An arginine on a β-strand of the gp53-like C-terminal domain of a putative tail fiber protein from Fusobacterium mortiferum offers a binder a positive charge, in a site it shares with a histidine, a tyrosine and a threonine-rich loop. This domain is our target, and the binder is an antibody Fv. All structures and binding outcomes here are computer predictions, not measurements.

Target sequence: MDNLIRINSDINTNILIKTGIFNSKVASGEENTIFFETPFPYKCIAVLVVDSGTSGVAITSWKIHATPTRTSFRAYYTNVQGNASSPYLTYLAIGY

Starting Fv: VH: QVQLVQSGGEVKKPGASVKVSCKASGYPIEESDISWVRQAPGQGLEWMGWIEPGDGKTKYAQKVQGRVSMTIDTHTSTANMELRSLRSDDTAVYYCAKLKFYAYGNGDGYWIDVWGQGTTVTVSS VL: DVVMTQSPLSLPVTLGQPASISCRSSQSLLIGGGVNILSWFQQRPGQSPRRLIYKASNRDSGVPDRFSGSGSGTDFTLKISRVEAEDVGVYYCMQGLQEPYTFGGGTKVEIK

Modelled complex:
């Protein structure tokens, strides 16, 4: 996939899109720091996350905590039903 | 091991400014907010504010609002706190502290995970 | 602001005997799941504070099991089952639920 997108003609740099999957190793309500494989050169503008767990009995809700950095974002999950057995998220990050 | 190592003590005159540095090691500084807490001689602990590592969003305690600036430089893993227009009642030991976040349902909060060793600032004529 | 009130202010204790420190908050510190956003710190003479307890009752790594925390909502207790000479110092509770984050006034533990 081409990582080069121009969204605003006033920007002298390319907009980059980064994606990935993350499996939490900490308990519900505890914060994870998710590092991008490579940092954004200047800034991460936004991160969107969705639950991508495969558990049949647990539904997790992922939330972003704080603003992202060039290198990472912070997120945590809460169980909406029962304990999560596979607390995964998929993320989409946009920056430059 | 997770550490916060602060700059050395300082003696200042009223009206001057002081800048206290706090270097994080043993963890990526991006992982948590940094809080600043001070302790006047023989007194308890007073929260001064926090800063998040991303865009440098801050919250300052009302008592120091307008006189304090906090920054985090993720390249050097260093947090700084500057207090301006110093008064004699700003004499204290200043601590940086690593915050840890917790959430459950619609509630959330923080606690201090790790303290720096403290920096003594003395404000005298 | 959430006011944190500790008692007693001074606690002389005989070596090897139990000690108990009370902390009350002006507002409930309980969030969902039975979690209280309350911490206990120890400050030995001439040192920075050290965390002993978080979430009201969880002992931090490396803290001796003679330290225990209990309580919920507005009333919290730190107990030392058998005071040792190294336990001398000032103990603080802290709430992290609502800004400004606030500390109790401290309890000075000393060997009598």
């Amino acid at each position: 996939m081409d990582n080069l997108i121009r969204i605003n003609s006033d920007i002298n740099t390319n907009i980059l899109i980064k994606t990935g999957i993350f499996n939490s190793k900490v308990a519900s309500g505890e914060e994870n720091t998710i590092f991008f494989e490579t940092p954004f050169p200047y800034k991460c503008i936004a991160v969107l996350v969705v639950d991508s767990g495969t558990s049949g009995v647990a539904i997790t809700s992922w939330k972003i905590h704080a603003t992202p950095t060039r290198t990472s974002f912070r997120a945590y999950y809460t169980n909406v039903q029962g304990n999560a057995s596979s607390p995964y998220l998929t993320y989409l990050a946009i920056g430059y | 091991q997770v550490q916060l190592v602060q700059s050395g003590g300082e003696v200042k005159k009223p009206g001057a400014s002081v800048k206290v540095s706090c270097k994080a090691s043993g963890y990526p500084i991006e992982e948590s907010d940094i809080s600043w807490v001070r302790q006047a001689p023989g007194q308890g602990l007073e929260w001064m504010g926090w800063i998040e590592p991303g865009d440098g969003k801050t919250k300052y305690a009302q008592k120091v609002q307008g006189r304090v600036s906090m920054t985090i430089d993720t390249h050097t893993s260093t947090a700084n706190m500057e207090l301006r227009s110093l008064r004699s009642d700003d004499t204290a030991v200043y601590y940086c502290a690593k915050l840890k976040f917790y959430a459950y349902g619609n509630g959330d909060g923080y606690w201090i995970d790790v303290w720096g060793q403290g920096t003594t600032v003395t404000v005298s004529s | 602001d959430v006011v944190m009130t500790q008692s007693p202010l001074s606690l002389p204790v005989t070596l090897g005997q139990p000690a108990s420190i009370s902390c009350r908050s002006s507002q409930s510190l309980l969030i969902g799941g039975g979690v209280n956003i309350l911490s206990w710190f120890q400050q030995r003479p001439g040192q920075s504070p050290r965390r002993l307890i978080y979430k009201a009752s969880n002992r931090d790594s490396g803290v001796p099991d003679r330290f225990s925390g209990s309580g919920s909502g507005t009333d919290f207790t730190l107990k030392i089952s058998r005071v040792e000479a190294e336990d001398v110092g000032v103990y603080y509770c802290m709430q992290g639920l609502q800004e400004p984050y606030t500390f109790g006034g401290g309890t000075k533990v000393e060997i009598k």

H: and L: mark the heavy and light chains, and target residues have no prefix. Numbering runs sequentially along each chain and follows no antibody scheme. Each variant is built on the best design so far, called the baseline.

At the start, H:D33 in CDR-H1 forms a salt bridge with that arginine, R74. CDR-H2 lies along the loop from A66 to T69, CDR-H3 covers H65, Y76 and the loop from G29 to E31, and L:K55 pairs with E30.

The predicted affinity conferred by H:G54Y falls far below that of the baseline. This CDR-H2 glycine only brushes T67, P68 and T69, and with tyrosine the Fv cannot be placed reliably on the target. The position may lack room for a ring, or need a backbone shape that favors glycine.

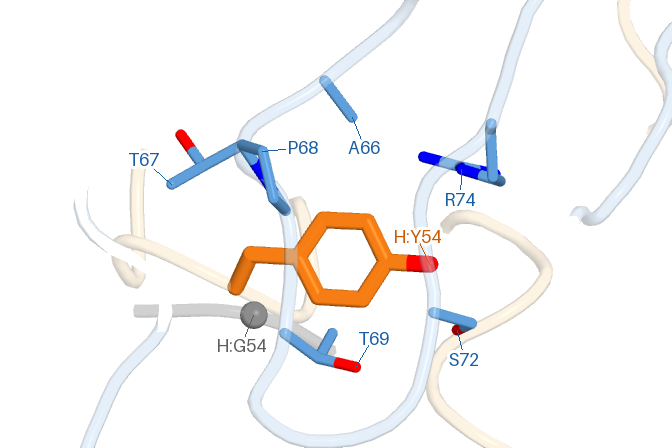
H:G54Y beside A66 to T69, S72 and R74, with the old residue gray, the new one orange and the target's residues blue. Each close-up shows one of several predicted models, with close polar atoms joined by dashes; the discussion ignores those that don't recur across predictions.

If you make H:F101M/N106T/Y110I, predicted binding drops sharply. In the baseline's CDR-H3, H:F101 rests against E31, H65 and Y76, H:Y110 lies against H65 and hydrogen-bonds to it, and H:N106 has no lasting contact. The variant yields no dependable complex. Losing the aromatic rings around H65 is a plausible cause, but the substitutions cannot be separated.

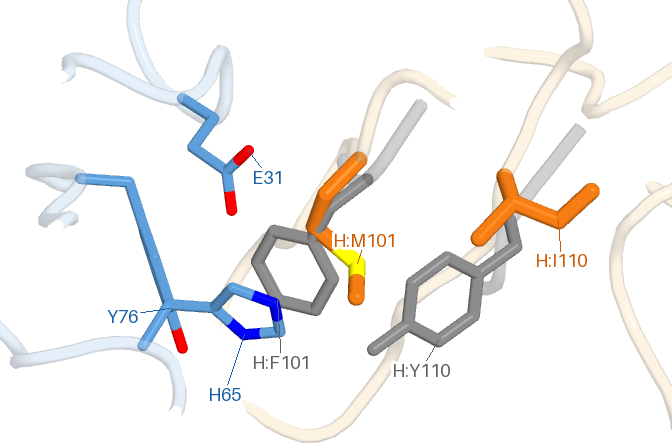
H:F101M and H:Y110I with E31, H65 and Y76.

As a result of H:G54R/Y102P/A103T, computed affinity decreases greatly. Originally H:Y102 touches G29 and E30, while H:A103 meets Y76 and bonds backbone to backbone with G29. The variant has no convincing binding mode. Proline may distort this stretch, though arginine in place of H:G54 could also be responsible.

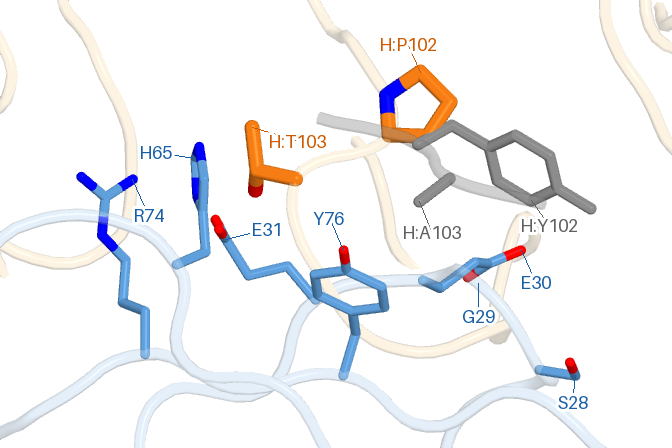
H:Y102P and H:A103T, overlaid on the baseline pose, near S28 to E31, H65, R74 and Y76.

For H:E52I, the takeaway is that predicted binding deteriorates. The CDR-H2 glutamate touches A66 and hydrogen-bonds to the backbone and side chain of T67. Isoleucine retains only the A66 contact, and H:P53 loses its packing against T69. A hydrocarbon side chain cannot accept hydrogen bonds, which probably explains the cost.

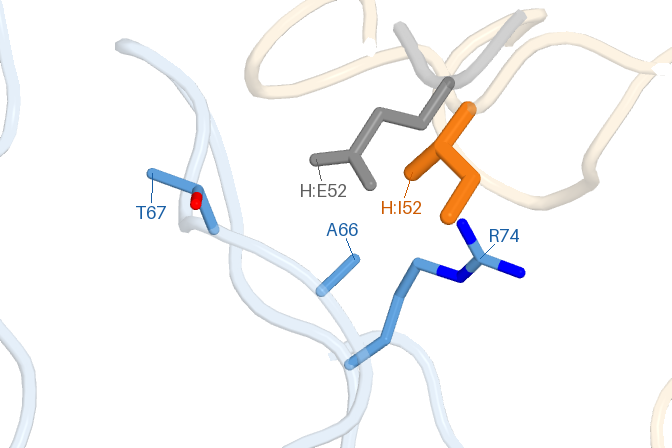
H:E52I with A66, T67 and R74.

When H:E30S is modeled, the complex is destabilized. Serine in this CDR-H1 position keeps the glutamate's contact with T69 and its hydrogen bond to T71. Neighboring H:E31 even gains packing against F35 and a backbone hydrogen bond to R74, so the contacts do not explain the decline.

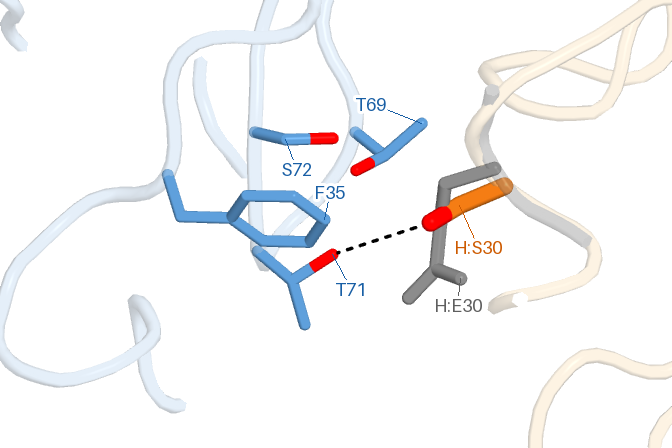
H:E30S with F35, T69, T71 and S72.

Set against the baseline, H:P28I/S32G/A103G is predicted to bind better. Isoleucine takes over the proline's contact with F35, and H:G32 grazes R74 as the serine does. H:G103 gives up Y76 but keeps the backbone bond to G29. Elsewhere, H:E31 gains F35 and H:Y104 gains T78, while H:P53 eases off T69 and H:Y102 off E30. The glycines may let the loops settle differently, though no single substitution can be credited. This variant becomes the baseline.

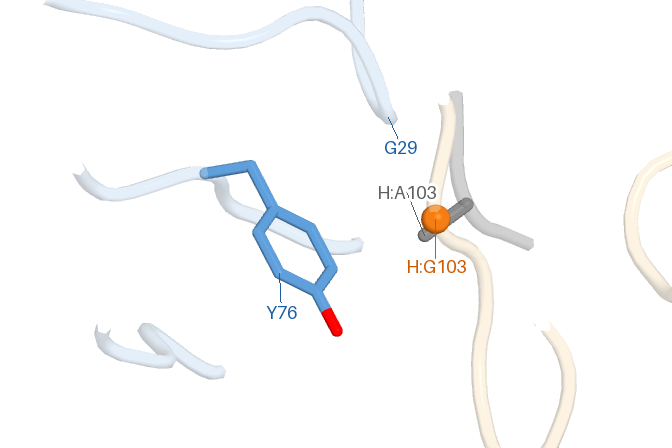
H:A103G with G29 and Y76.

The computed affinity of H:D33S/G54S/G103A trails that of the baseline by a wide margin. H:S33 cannot maintain the salt bridge to R74, and H:E52 takes up the arginine at the expense of its hydrogen bonds to T67. New bonds to T67 from H:S54 and H:D55, and the restored contact of H:A103 with Y76, apparently fail to compensate.

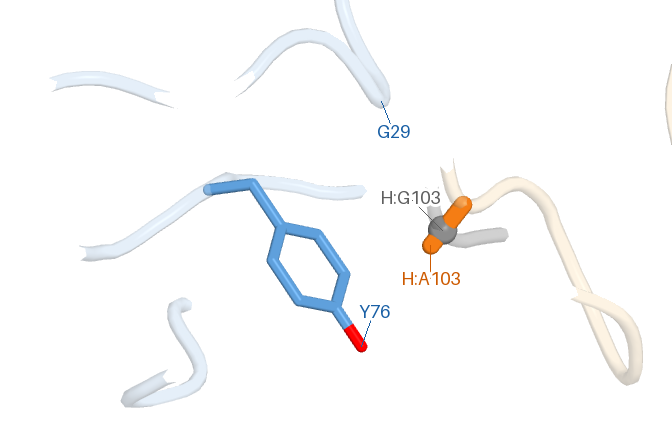
H:G103A with G29 and Y76.

If you make H:D33Q, predicted binding goes down. Neutral glutamine only skims R74, and again H:E52 trades its bonds to T67 for the arginine while H:D55 bonds to T67. Seeing this rearrangement after a single substitution suggests that the aspartate does two jobs: it pairs with R74, and it leaves H:E52 free to hold the adjacent loop.

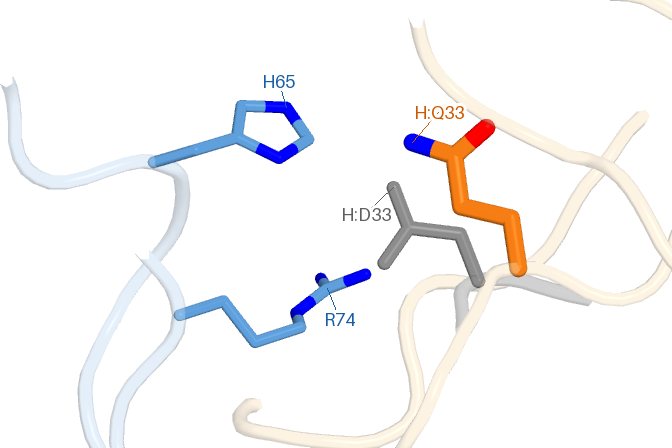
H:D33Q with H65 and R74.

As a result of H:D108G, predicted affinity increases. Neither residue contacts the target steadily, so the effect is presumably indirect, perhaps through greater backbone freedom in CDR-H3 or the removal of a charge. The substitution is carried forward.

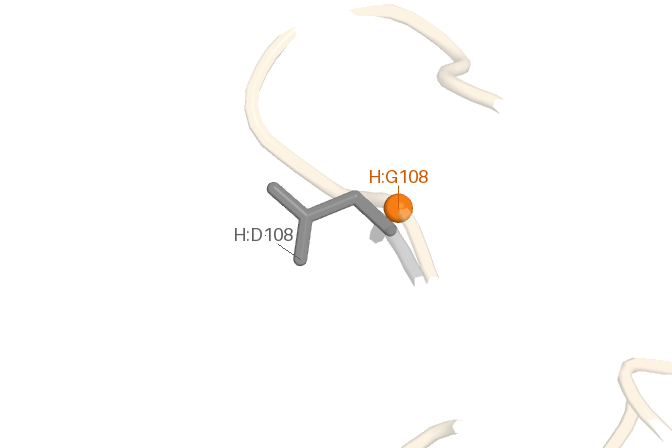
H:D108G, with no target residue near enough to draw.

The verdict on H:D33Y/P53R/Y102I is that modeled binding deteriorates severely. The substitutions remove the acidic partner of R74, put a positive charge where proline lightly touches T69 and R74, and replace the ring lying against G29. No trustworthy complex emerges, so repulsion from R74 remains only a reasonable guess.

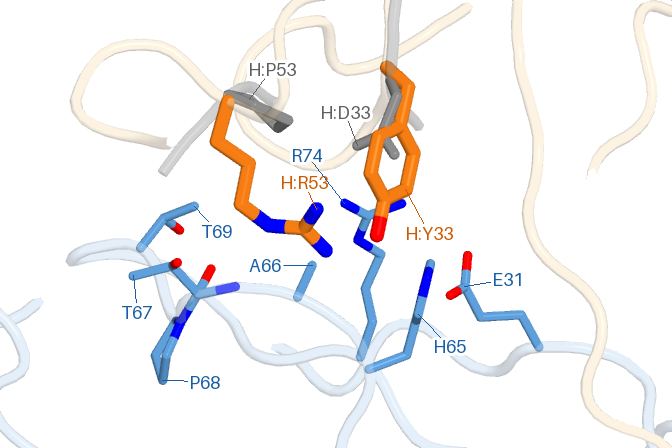
H:D33Y and H:P53R, overlaid on the baseline pose, near E31, H65 to T69 and R74.

When H:D55F/F101I/Y102L is modeled, the complex is strongly destabilized. H:F55 extends the aspartate's T67 contact to K43, I45 and P68. H:I101 and H:L102 keep their predecessors' partners and add E31 and E30, respectively. However, the baseline's hydrogen bonds from the H:G105 backbone to Y76 and T78 disappear, as does that from H:Y110 to H65. Broader packing seems a poor exchange for these bonds, particularly when it sets nonpolar groups against charged residues.

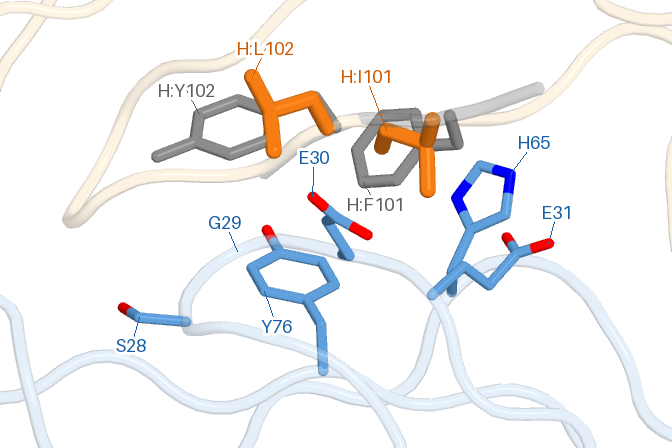
H:F101I and H:Y102L with S28 to E31, H65 and Y76.

Compared with the baseline, L:N58I is predicted to bind about equally well. Neither asparagine nor isoleucine at this CDR-L2 position engages the target consistently, which fits the indifference to polarity. The baseline keeps its asparagine.

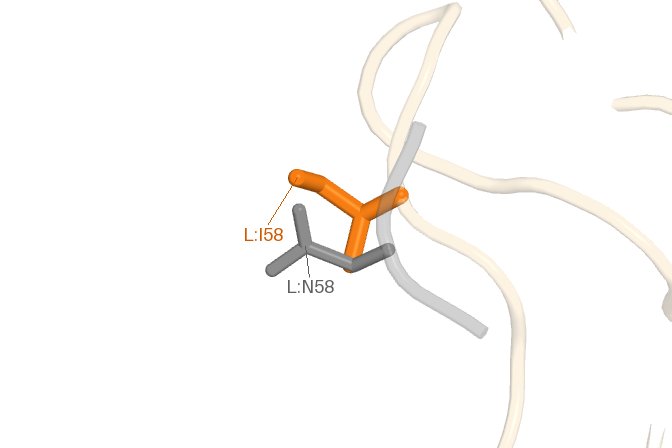
L:N58I, with no target residue within drawing range.

The affinity expected of H:E30R/Y104L/Y110S lies far below the baseline's. Arginine loses the glutamate's hold on T69 and T71, leucine hardly reaches T78 where tyrosine packs, and serine abandons H65. Both CDR-H1 and CDR-H3 thus loosen, and any of these losses could contribute.

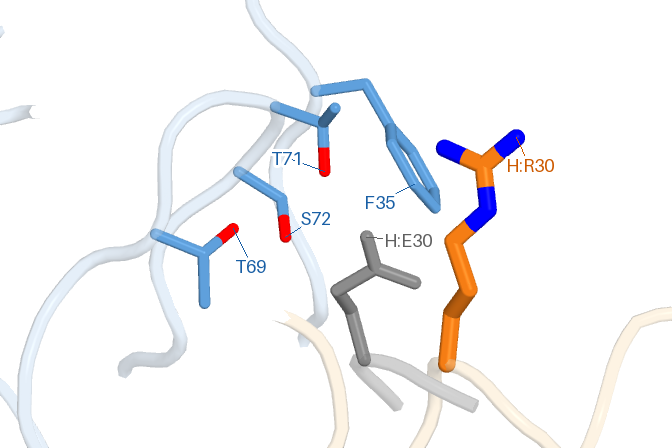
H:E30R with F35, T69, T71 and S72.

If you make H:E30S in the present baseline, predicted binding stays roughly put. Serine still touches T69 but here loses the hydrogen bond to T71, suggesting that this bond matters little. The same substitution is harmful in the starting design, so its effect depends on the surrounding sequence. It is not adopted.

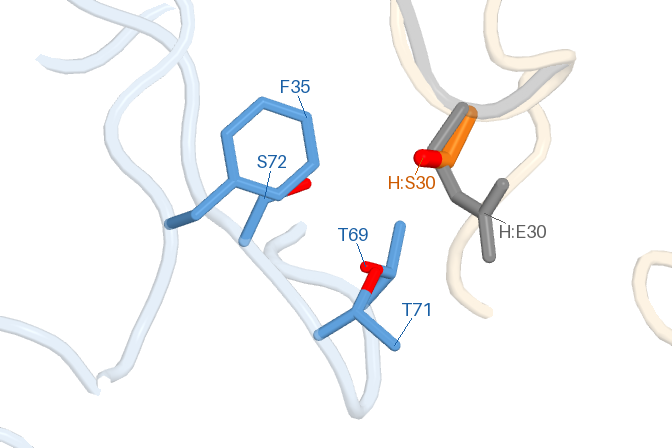
H:E30S beside F35, T69, T71 and S72.

With H:N106D/G107E/W111F, computed affinity increases. In this baseline H:N106 hydrogen-bonds to K63, and aspartate, similar in shape but charged, turns that contact into a salt bridge. Heavy-chain position 107 only grazes Y76 before and after, and position 111 has no regular target partner. The salt bridge is the most evident explanation, although it is not tested alone. All three substitutions enter the baseline.

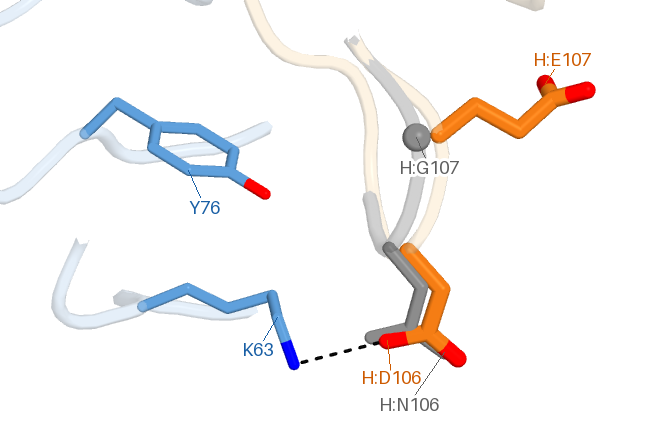
H:N106D and H:G107E with K63 and Y76.

The upshot of H:G54S is that predicted binding weakens. Where glycine just skirts P68 and T69, serine presses against T67 and bonds to its backbone. Meanwhile H:E52 loses its bond to the T67 side chain, and H:D55 exchanges a salt bridge with K43 for a hydrogen bond to T67. Even a small side chain here appears to disturb its neighbors, consistent with the poor showing of the other variants that replace this glycine.

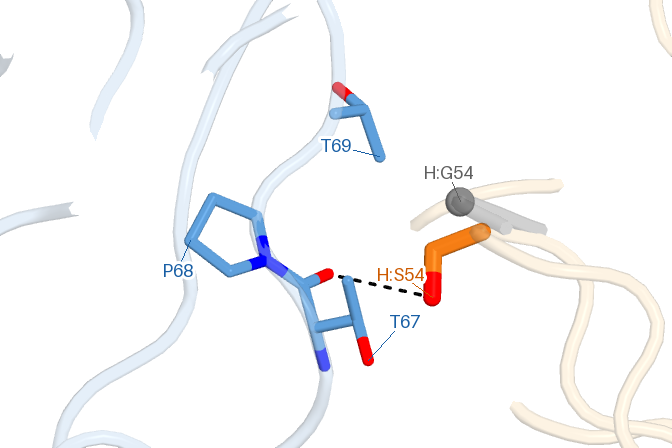
H:G54S with T67, P68 and T69.

When H:Y102Q is modeled, the complex loses stability. Glutamine preserves the tyrosine's hydrogen bond to the S28 backbone and its contact with G29, but not its packing against E30. The salt bridge from H:D55 to K43 also disappears. The ring probably supplies a broad surface that a slender polar side chain cannot.

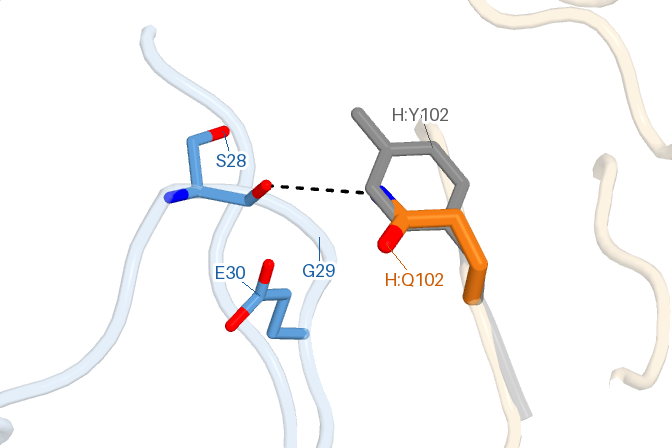
H:Y102Q with S28, G29 and E30.

The best design overall therefore carries H:P28I/S32G/A103G/N106D/G107E/D108G/W111F. It is predicted to bind far better than the starting Fv, and its interface is modeled with confidence.

Final Fv: VH: QVQLVQSGGEVKKPGASVKVSCKASGYIIEEGDISWVRQAPGQGLEWMGWIEPGDGKTKYAQKVQGRVSMTIDTHTSTANMELRSLRSDDTAVYYCAKLKFYGYGDEGGYFIDVWGQGTTVTVSS VL: DVVMTQSPLSLPVTLGQPASISCRSSQSLLIGGGVNILSWFQQRPGQSPRRLIYKASNRDSGVPDRFSGSGSGTDFTLKISRVEAEDVGVYYCMQGLQEPYTFGGGTKVEIK

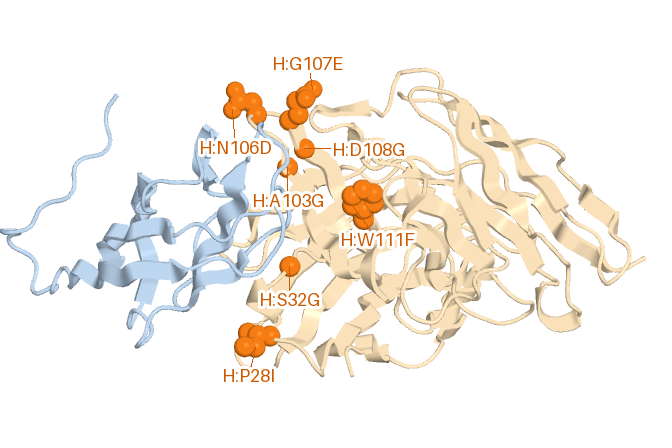
The final complex, with the target pale blue, the binder pale orange and side chains that differ from the start as orange spheres.

Against this target, the predictions favor acidic side chains facing the basic ones: H:D33 at R74, H:D106 at K63 and H:D55 at K43, with the most direct evidence for H:D33. L:K55 supplies the reverse pairing with E30, though it is never varied. Along the threonine-rich loop, they favor a hydrogen-bond acceptor at H:E52 and glycine at H:G54, while nonpolar H:I28 covers F35 on a strand.

In CDR-H3, the predictions favor aromatic rings interspersed with glycines. H:F101 and H:Y110 meet H65, H:Y102 lies along S28 to E30, and H:Y104 rests on T78, although only H:Y102 is tested alone. The backbone of H:G103 bonds to G29 and that of H:G105 to Y76 and T78, and H:G108 helps without steady contact. The changes to avoid are neutralizing the partner of R74, adding a side chain at H:G54, stripping out the contacting aromatic rings, and trading the hydrogen bonds of H:E52 or CDR-H3 for nonpolar bulk.